# Substitutions in a nanobody against hydroxyacylglutathione hydrolase GloC

Target, GloC from Candidatus Acetothermia bacterium: MVFQVLETPGHTPGSVTFKSGGMLFTGDTLFAGSCGRTDFPGGDWRAMLASLKRLYELPGEFKVYPGHEWTTTLGDERRTNCFMRQALDEA

Starting nanobody: EVQLQASGGGLVQAGGSLRLSCAASRSISSLQHNGWYRQAPGKQRELVASIFISGKTYYPDSVKGRFAISRDNAENTVYLQMNSLKPEDTAVYYCNTIGRRMRRFWGQGTQVTVSS

Co-folded model of the target and the binder:
Amino acid sequence: MVFQVLETPGHTPGSVTFKSGGMLFTGDTLFAGSCGRTDFPGGDWRAMLASLKRLYELPGEFKVYPGHEWTTTLGDERRTNCFMRQALDEA
Amino acid sequence: EVQLQASGGGLVQAGGSLRLSCAASRSISSLQHNGWYRQAPGKQRELVASIFISGKTYYPDSVKGRFAISRDNAENTVYLQMNSLKPEDTAVYYCNTIGRRMRRFWGQGTQVTVSS
């Protein structure tokens, strides 16, 4: 199994997403229907939006495994996640 | 914890209007997002209106120009004004909030039925 590391800052400057096959391990960047908080030191909302846009633009479908809470799919999140839609509009 | 109570659904003729309300158990002024979703039988849930903490709004093309989301911070209530309703707007409508900690909270659904 090979993992690609995508830089997805926002929750922290060093936040990453691991991509392998049809899976994304999104840590504290993308959650089902939400995203990571950015109000701790080092958090950055504009960086979060840019990172969500990067995930939105990945080609294909992925099962999404957040750092905690429920799994989802990238297709579902593209369609319904308000912050991913905000990212397309503003990032 | 935010508790949400959605209301205002009902039966309306095509071309008519309805206003949905979503009353929150706490202040809504600091919430990152308030939204309305709908789900028709056999369909996936879809986002139909967003209002962000900044006051910016978002609507998908299917409802843009017909639906308007608003909030009343003094009443802790979010509204969805739905005008020029069509039979394809028939669905259960749900309100949703996302707080400062980025946790989602959902209200109970309210049925909207648009007859031709």

The site had a helical part and a loop part. On the helical side, binder His33, Leu47, Phe52 and Ile98 gathered around target Cys82 and Phe83, while binder Lys56 and Tyr58 reached target Glu90 and Arg85. The binder's CDR3 lay along the target loop from Ala32 to Arg37.

Numbering is sequential along each chain and follows no antibody scheme. All structures and binding effects here were computed, and none is an experimental finding. Each variant was built on the incumbent, the best design up to that point.

## Q32R+H33P+R101S

Status of Q32R+H33P+R101S: predicted affinity fell far below that of the starting design, which remained the incumbent. The variant could not be placed reliably, so its contacts were unknown. Binder His33 had rested against target Cys82 and Phe83, and proline may have distorted CDR1, but its effect could not be separated from the other two.

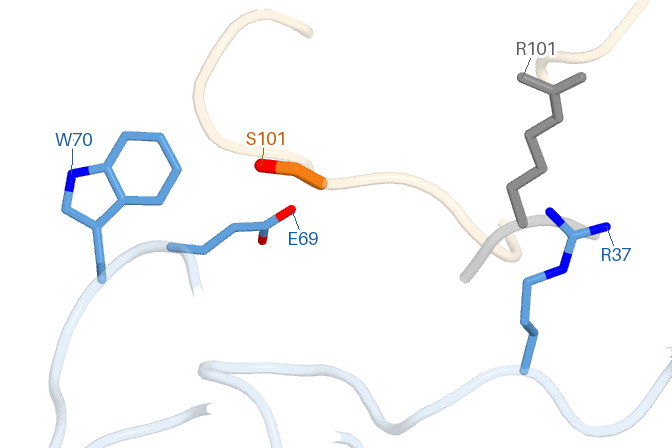
R101S overlaid on the earlier pose, with the old side chain in gray, the new one in orange, and target Arg37, Glu69 and Trp70 in blue. Here and below, any dashes link polar atoms that lie close in one sampled model; a bond that most other predictions lack is treated as absent in the text.

## F52M+K56Y+I98V

With F52M+K56Y+I98V, modelled binding deteriorated sharply, and the variant was dropped. Binder Phe52 and Ile98 had both touched target Phe83, and binder Lys56 had formed a salt bridge with target Glu90. No dependable pose emerged. Shrinking two hydrophobic side chains while removing a charge pair may have cost too much at once.

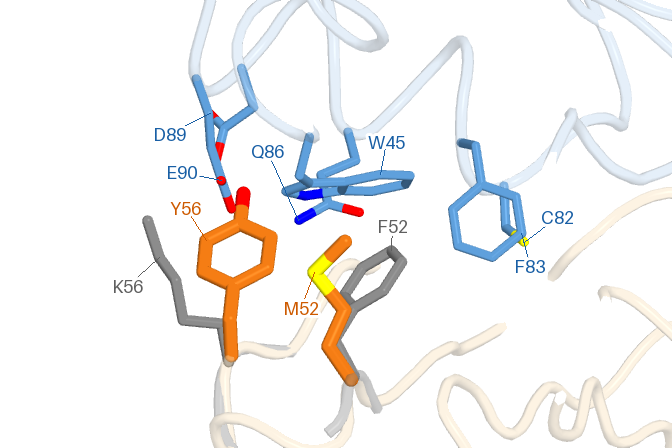
F52M and K56Y overlaid on the earlier pose, with target Cys82, Phe83, Gln86 and Glu90.

## H33N+R100G

Note on H33N+R100G: predicted binding went down steeply, leaving the incumbent in place. Binder His33 had contacted target Cys82 and Phe83, whereas binder Arg100 only grazed target Arg37 and Asp39. Glycine could have loosened CDR3, but without a trustworthy complex the cause stayed open.

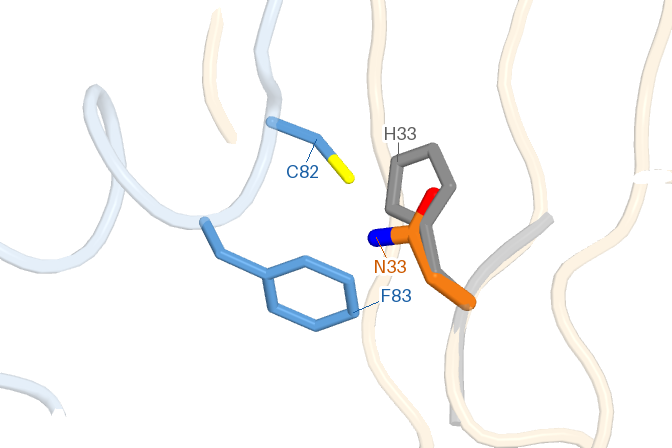
H33N with target Cys82 and Phe83.

## I98L+R100G+R104A

Status of I98L+R100G+R104A: computed affinity diminished greatly, and none of the three was kept. Binder Ile98 had leaned on target Phe83, and binder Arg104 had hydrogen-bonded to the backbone of target Ala32, which an alanine side chain cannot do. The new pose was too uncertain to show which substitution mattered.

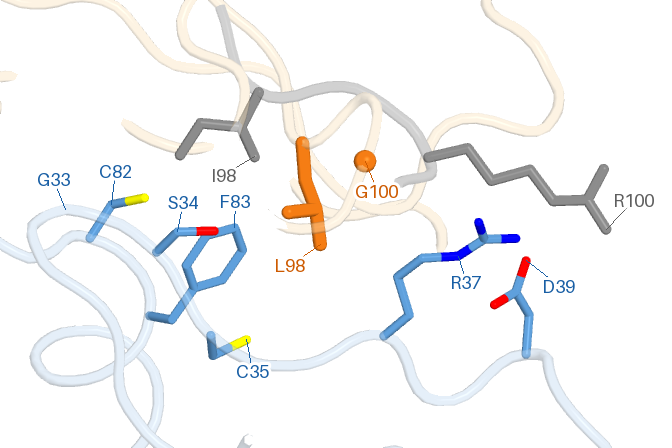
I98L and R100G with target Cys35, Arg37, Asp39, Cys82 and Phe83.

## F52W+I98V+R104Y

With F52W+I98V+R104Y, predicted binding deteriorated severely, so the starting design stood. Tryptophan added bulk where binder Phe52 had met target Cys82, Phe83 and Gln86, valine shortened another partner of Phe83, and tyrosine put a ring where binder Arg104 had met the target loop. Poor steric fit was plausible, though no reliable structure supported it.

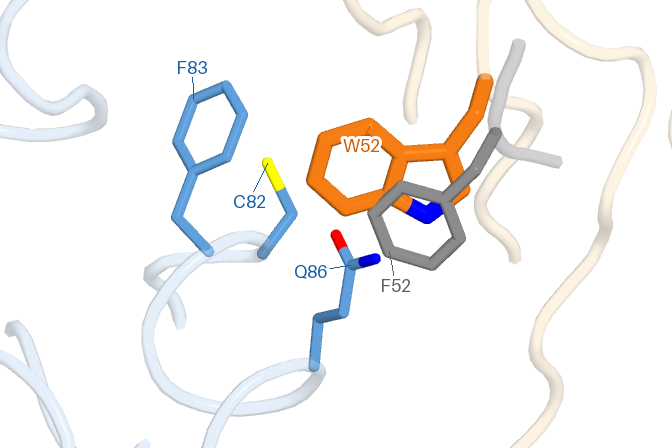
F52W with target Cys82, Phe83 and Gln86.

## R104Q

Note on R104Q: predicted binding went up, and this variant became the incumbent. Like the arginine before it, binder Gln104 hydrogen-bonded to the backbone of target Ala32 and lay against Gly33, so the contacts alone did not explain the gain. A shorter, neutral side chain may have paid less to shed water and settle against this uncharged stretch of loop.

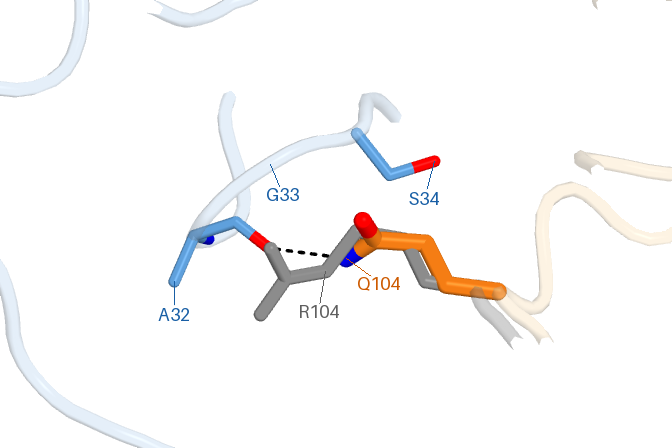
R104Q with target Ala32, Gly33 and Ser34.

## Y58D+R101S+Q104I

Status of Y58D+R101S+Q104I: modelled affinity improved over the incumbent, and all three were carried forward. Binder Asp58 formed a salt bridge with target Arg85, replacing tyrosine's hydrogen bond and packing. Binder Ser101 scarcely reached target Arg37, but removed a positive charge from beside it. Binder Ile104 gave up the hydrogen bond to target Ala32 and covered Gly33 and Ser34.

Elsewhere, binder Leu47 gained contact with target Thr80, and the backbone of binder Tyr59 hydrogen-bonded to target Arg85. Better charge matching probably helped, although no substitution was tested alone.

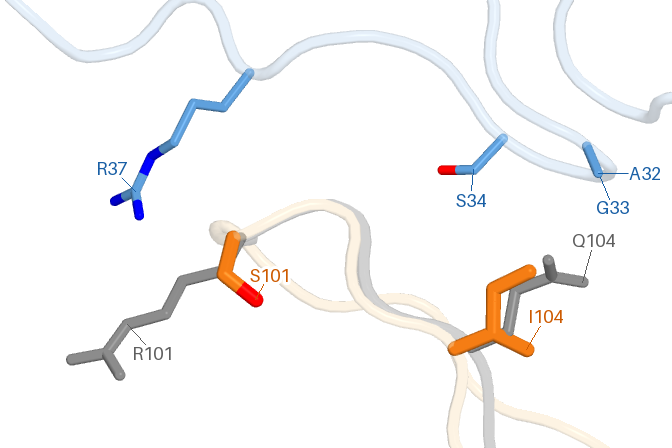
Q104I and R101S with target Ala32, Gly33, Ser34 and Arg37.

## R100H+M102L+I104W

With R100H+M102L+I104W, computed binding deteriorated drastically, and the variant was discarded. In the incumbent, binder Arg100 formed a salt bridge with target Asp39, and binder Met102 fitted among target Cys35, Arg37, Trp45 and Phe83. The variant had no credible pose. Loss of charge, branched leucine in place of flexible methionine, or tryptophan's bulk could each have contributed.

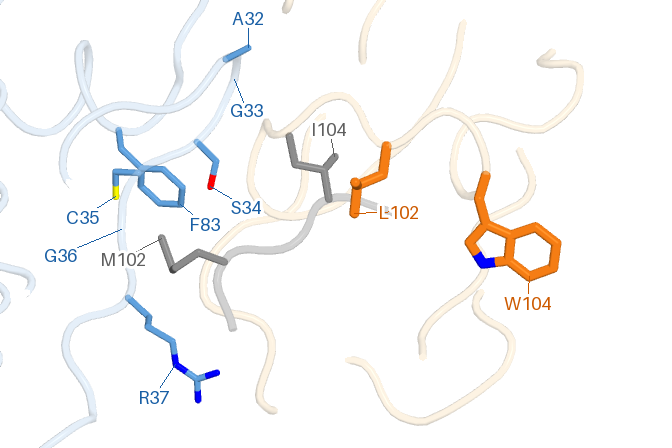
M102L and I104W overlaid on the earlier pose, with target Ala32 through Arg37 and Phe83.

## K56N+S101W

Note on K56N+S101W: predicted binding went down, and the incumbent stayed. Binder Lys56, by then salt-bridged to target Asp89, gave way to an asparagine that hydrogen-bonded to Glu90. Binder Trp101 lay against target Arg37. Like charges also drew close, binder Asp58 to target Asp89 and binder Arg100 to target Arg37. The poorer electrostatics may have outweighed the added packing.

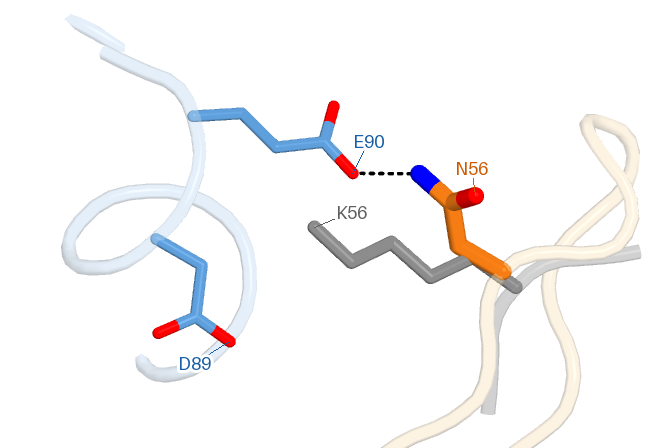
K56N with target Asp89 and Glu90.

## Y59M

Status of Y59M: predicted affinity was roughly retained, and the substitution was not adopted. Binder Met59 only brushed target Arg85, where Tyr59 had made a backbone hydrogen bond, and binder Leu47 lost touch with target Cys82. Neither contact appeared essential in this setting.

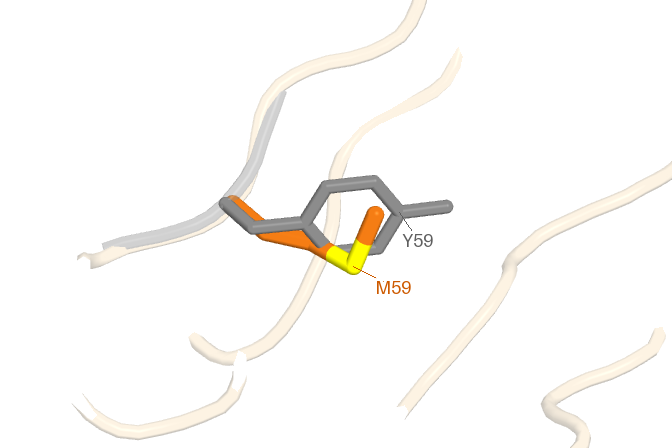
Y59M, with no target residue near enough to be drawn.

## H33N

With H33N, modelled binding held about steady, and the incumbent kept His33. Binder Asn33 still met target Cys82 and Phe83. Other shifts were mixed: for example, binder Lys56 gained a salt bridge to target Glu90, while binder Met102 lost contact with target Trp45. This tolerance suggested that the earlier H33N+R100G loss came from glycine or the combination, although the background had since changed.

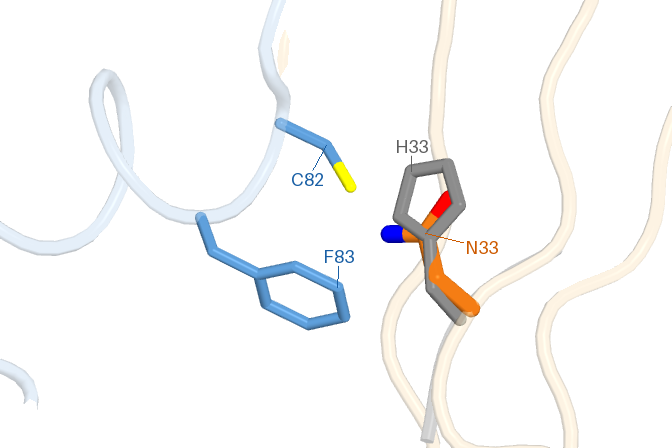
H33N with target Cys82 and Phe83.

## Q32M+Y59R

Note on Q32M+Y59R: predicted binding went up, making this variant the incumbent. Binder Gln32 had touched target Phe83, and Met32 reached both Phe83 and Trp45. Methionine's flexible, nonpolar chain suits aromatic faces. Binder Arg59 kept the backbone hydrogen bond to target Arg85. The added packing offered one explanation, but either substitution could have contributed.

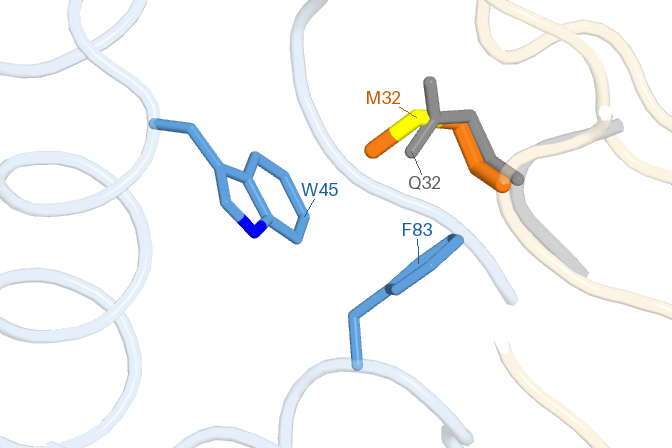
Q32M with target Trp45 and Phe83.

## H33M+F52M

Status of H33M+F52M: computed affinity diminished, and the pair was rejected. Both binder methionines kept their predecessors' partners around target Cys82 and Phe83. Binder Leu47 lost its backbone hydrogen bond to target Thr80 and its contact with Cys82, though other contacts formed, including a hydrogen bond from binder Tyr37 to the Thr80 backbone. Flexible chains may have fitted less snugly than one or both rings.

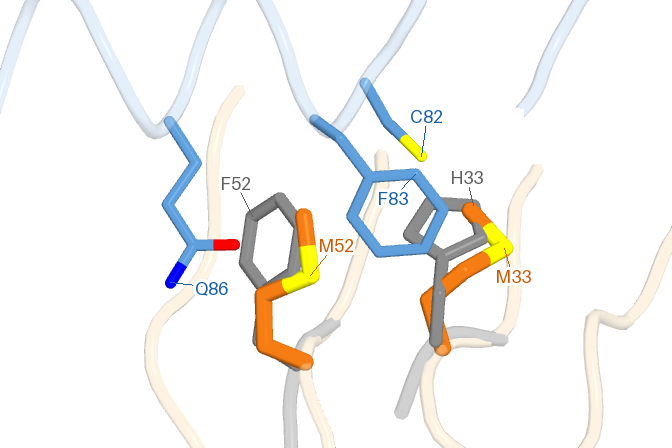
F52M and H33M with target Cys82, Phe83 and Gln86.

## R100K

With R100K, predicted binding held roughly steady, and the incumbent was unchanged. Binder Arg100 made only glancing contact with target Arg37 and Asp39 in this background, as did lysine. Exchanging one long, positive side chain for another at the rim apparently mattered little.

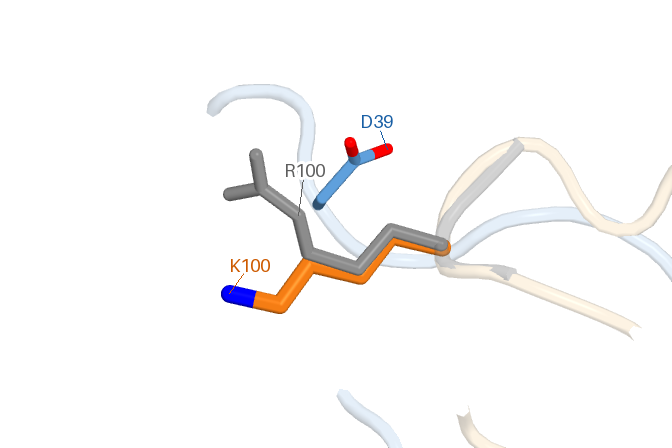
R100K with target Asp39.

## F52I

Note on F52I: modelled binding went down sharply, so phenylalanine stayed. Binder Phe52 had spanned target Cys82, Phe83 and Gln86, but isoleucine reached only Gln86. Binder Leu47 also lost its hold on target Thr80 and Cys82, while gaining contact with Arg85. This single substitution suggested that the ring both covered the hydrophobic patch and helped seat the neighbouring framework.

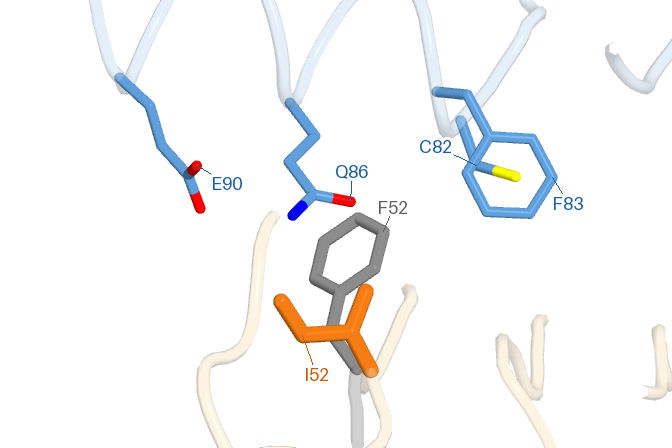
F52I with target Cys82, Phe83, Gln86 and Glu90.

## K56R

Status of K56R: predicted affinity was essentially retained, and lysine was kept. Binder Arg56 lay against target Glu90 and formed a salt bridge with it, whereas Lys56 had paired with Asp89. Either acidic neighbour seemed an adequate partner for a positive charge here.

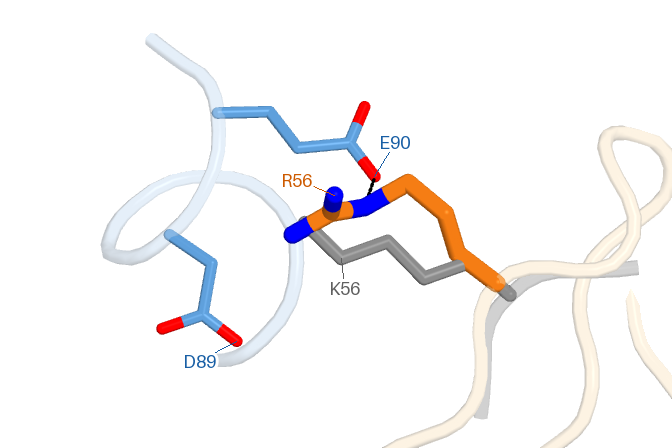
K56R with target Asp89 and Glu90.

## The resulting design and what the target wants

The best design overall was the incumbent produced by Q32M+Y59R: EVQLQASGGGLVQAGGSLRLSCAASRSISSLMHNGWYRQAPGKQRELVASIFISGKTDRPDSVKGRFAISRDNAENTVYLQMNSLKPEDTAVYYCNTIGRSMRIFWGQGTQVTVSS

It differed from the start by Q32M+Y58D+Y59R+R101S+R104I. Its predicted binding was far better, and its interface was modelled with confidence.

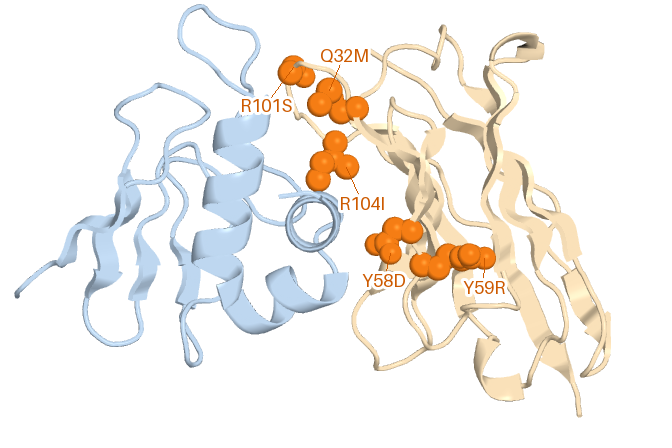
The final complex, with the target in pale blue, the binder in pale orange and the side chains changed from the start as orange spheres.

The predictions favored close, largely hydrophobic cover over target Trp45, Cys82 and Phe83. Binder Phe52 had the clearest support, and Met32, Leu47, Ile98 and Met102 completed the cover, with histidine or asparagine acceptable at position 33. Along the target loop, binder Met102 supplied a backbone hydrogen bond to Ser34, and the better designs had a neutral, medium-sized glutamine or isoleucine at 104.

Around that core, they favored matched charges: lysine or arginine at binder position 56 for target Asp89 or Glu90, aspartate at 58 for target Arg85, and a small neutral residue at 101 beside target Arg37. Binder position 59 was permissive, and 100 accepted arginine or lysine.

The clearest thing to avoid was trading the ring at 52 for a shorter, branched chain. Proline at 33, valine or leucine at 98, glycine at 100, leucine at 102, aromatics at 104 and neutral residues at 56 appeared only in combinations predicted to bind worse, so they warrant caution without individual blame.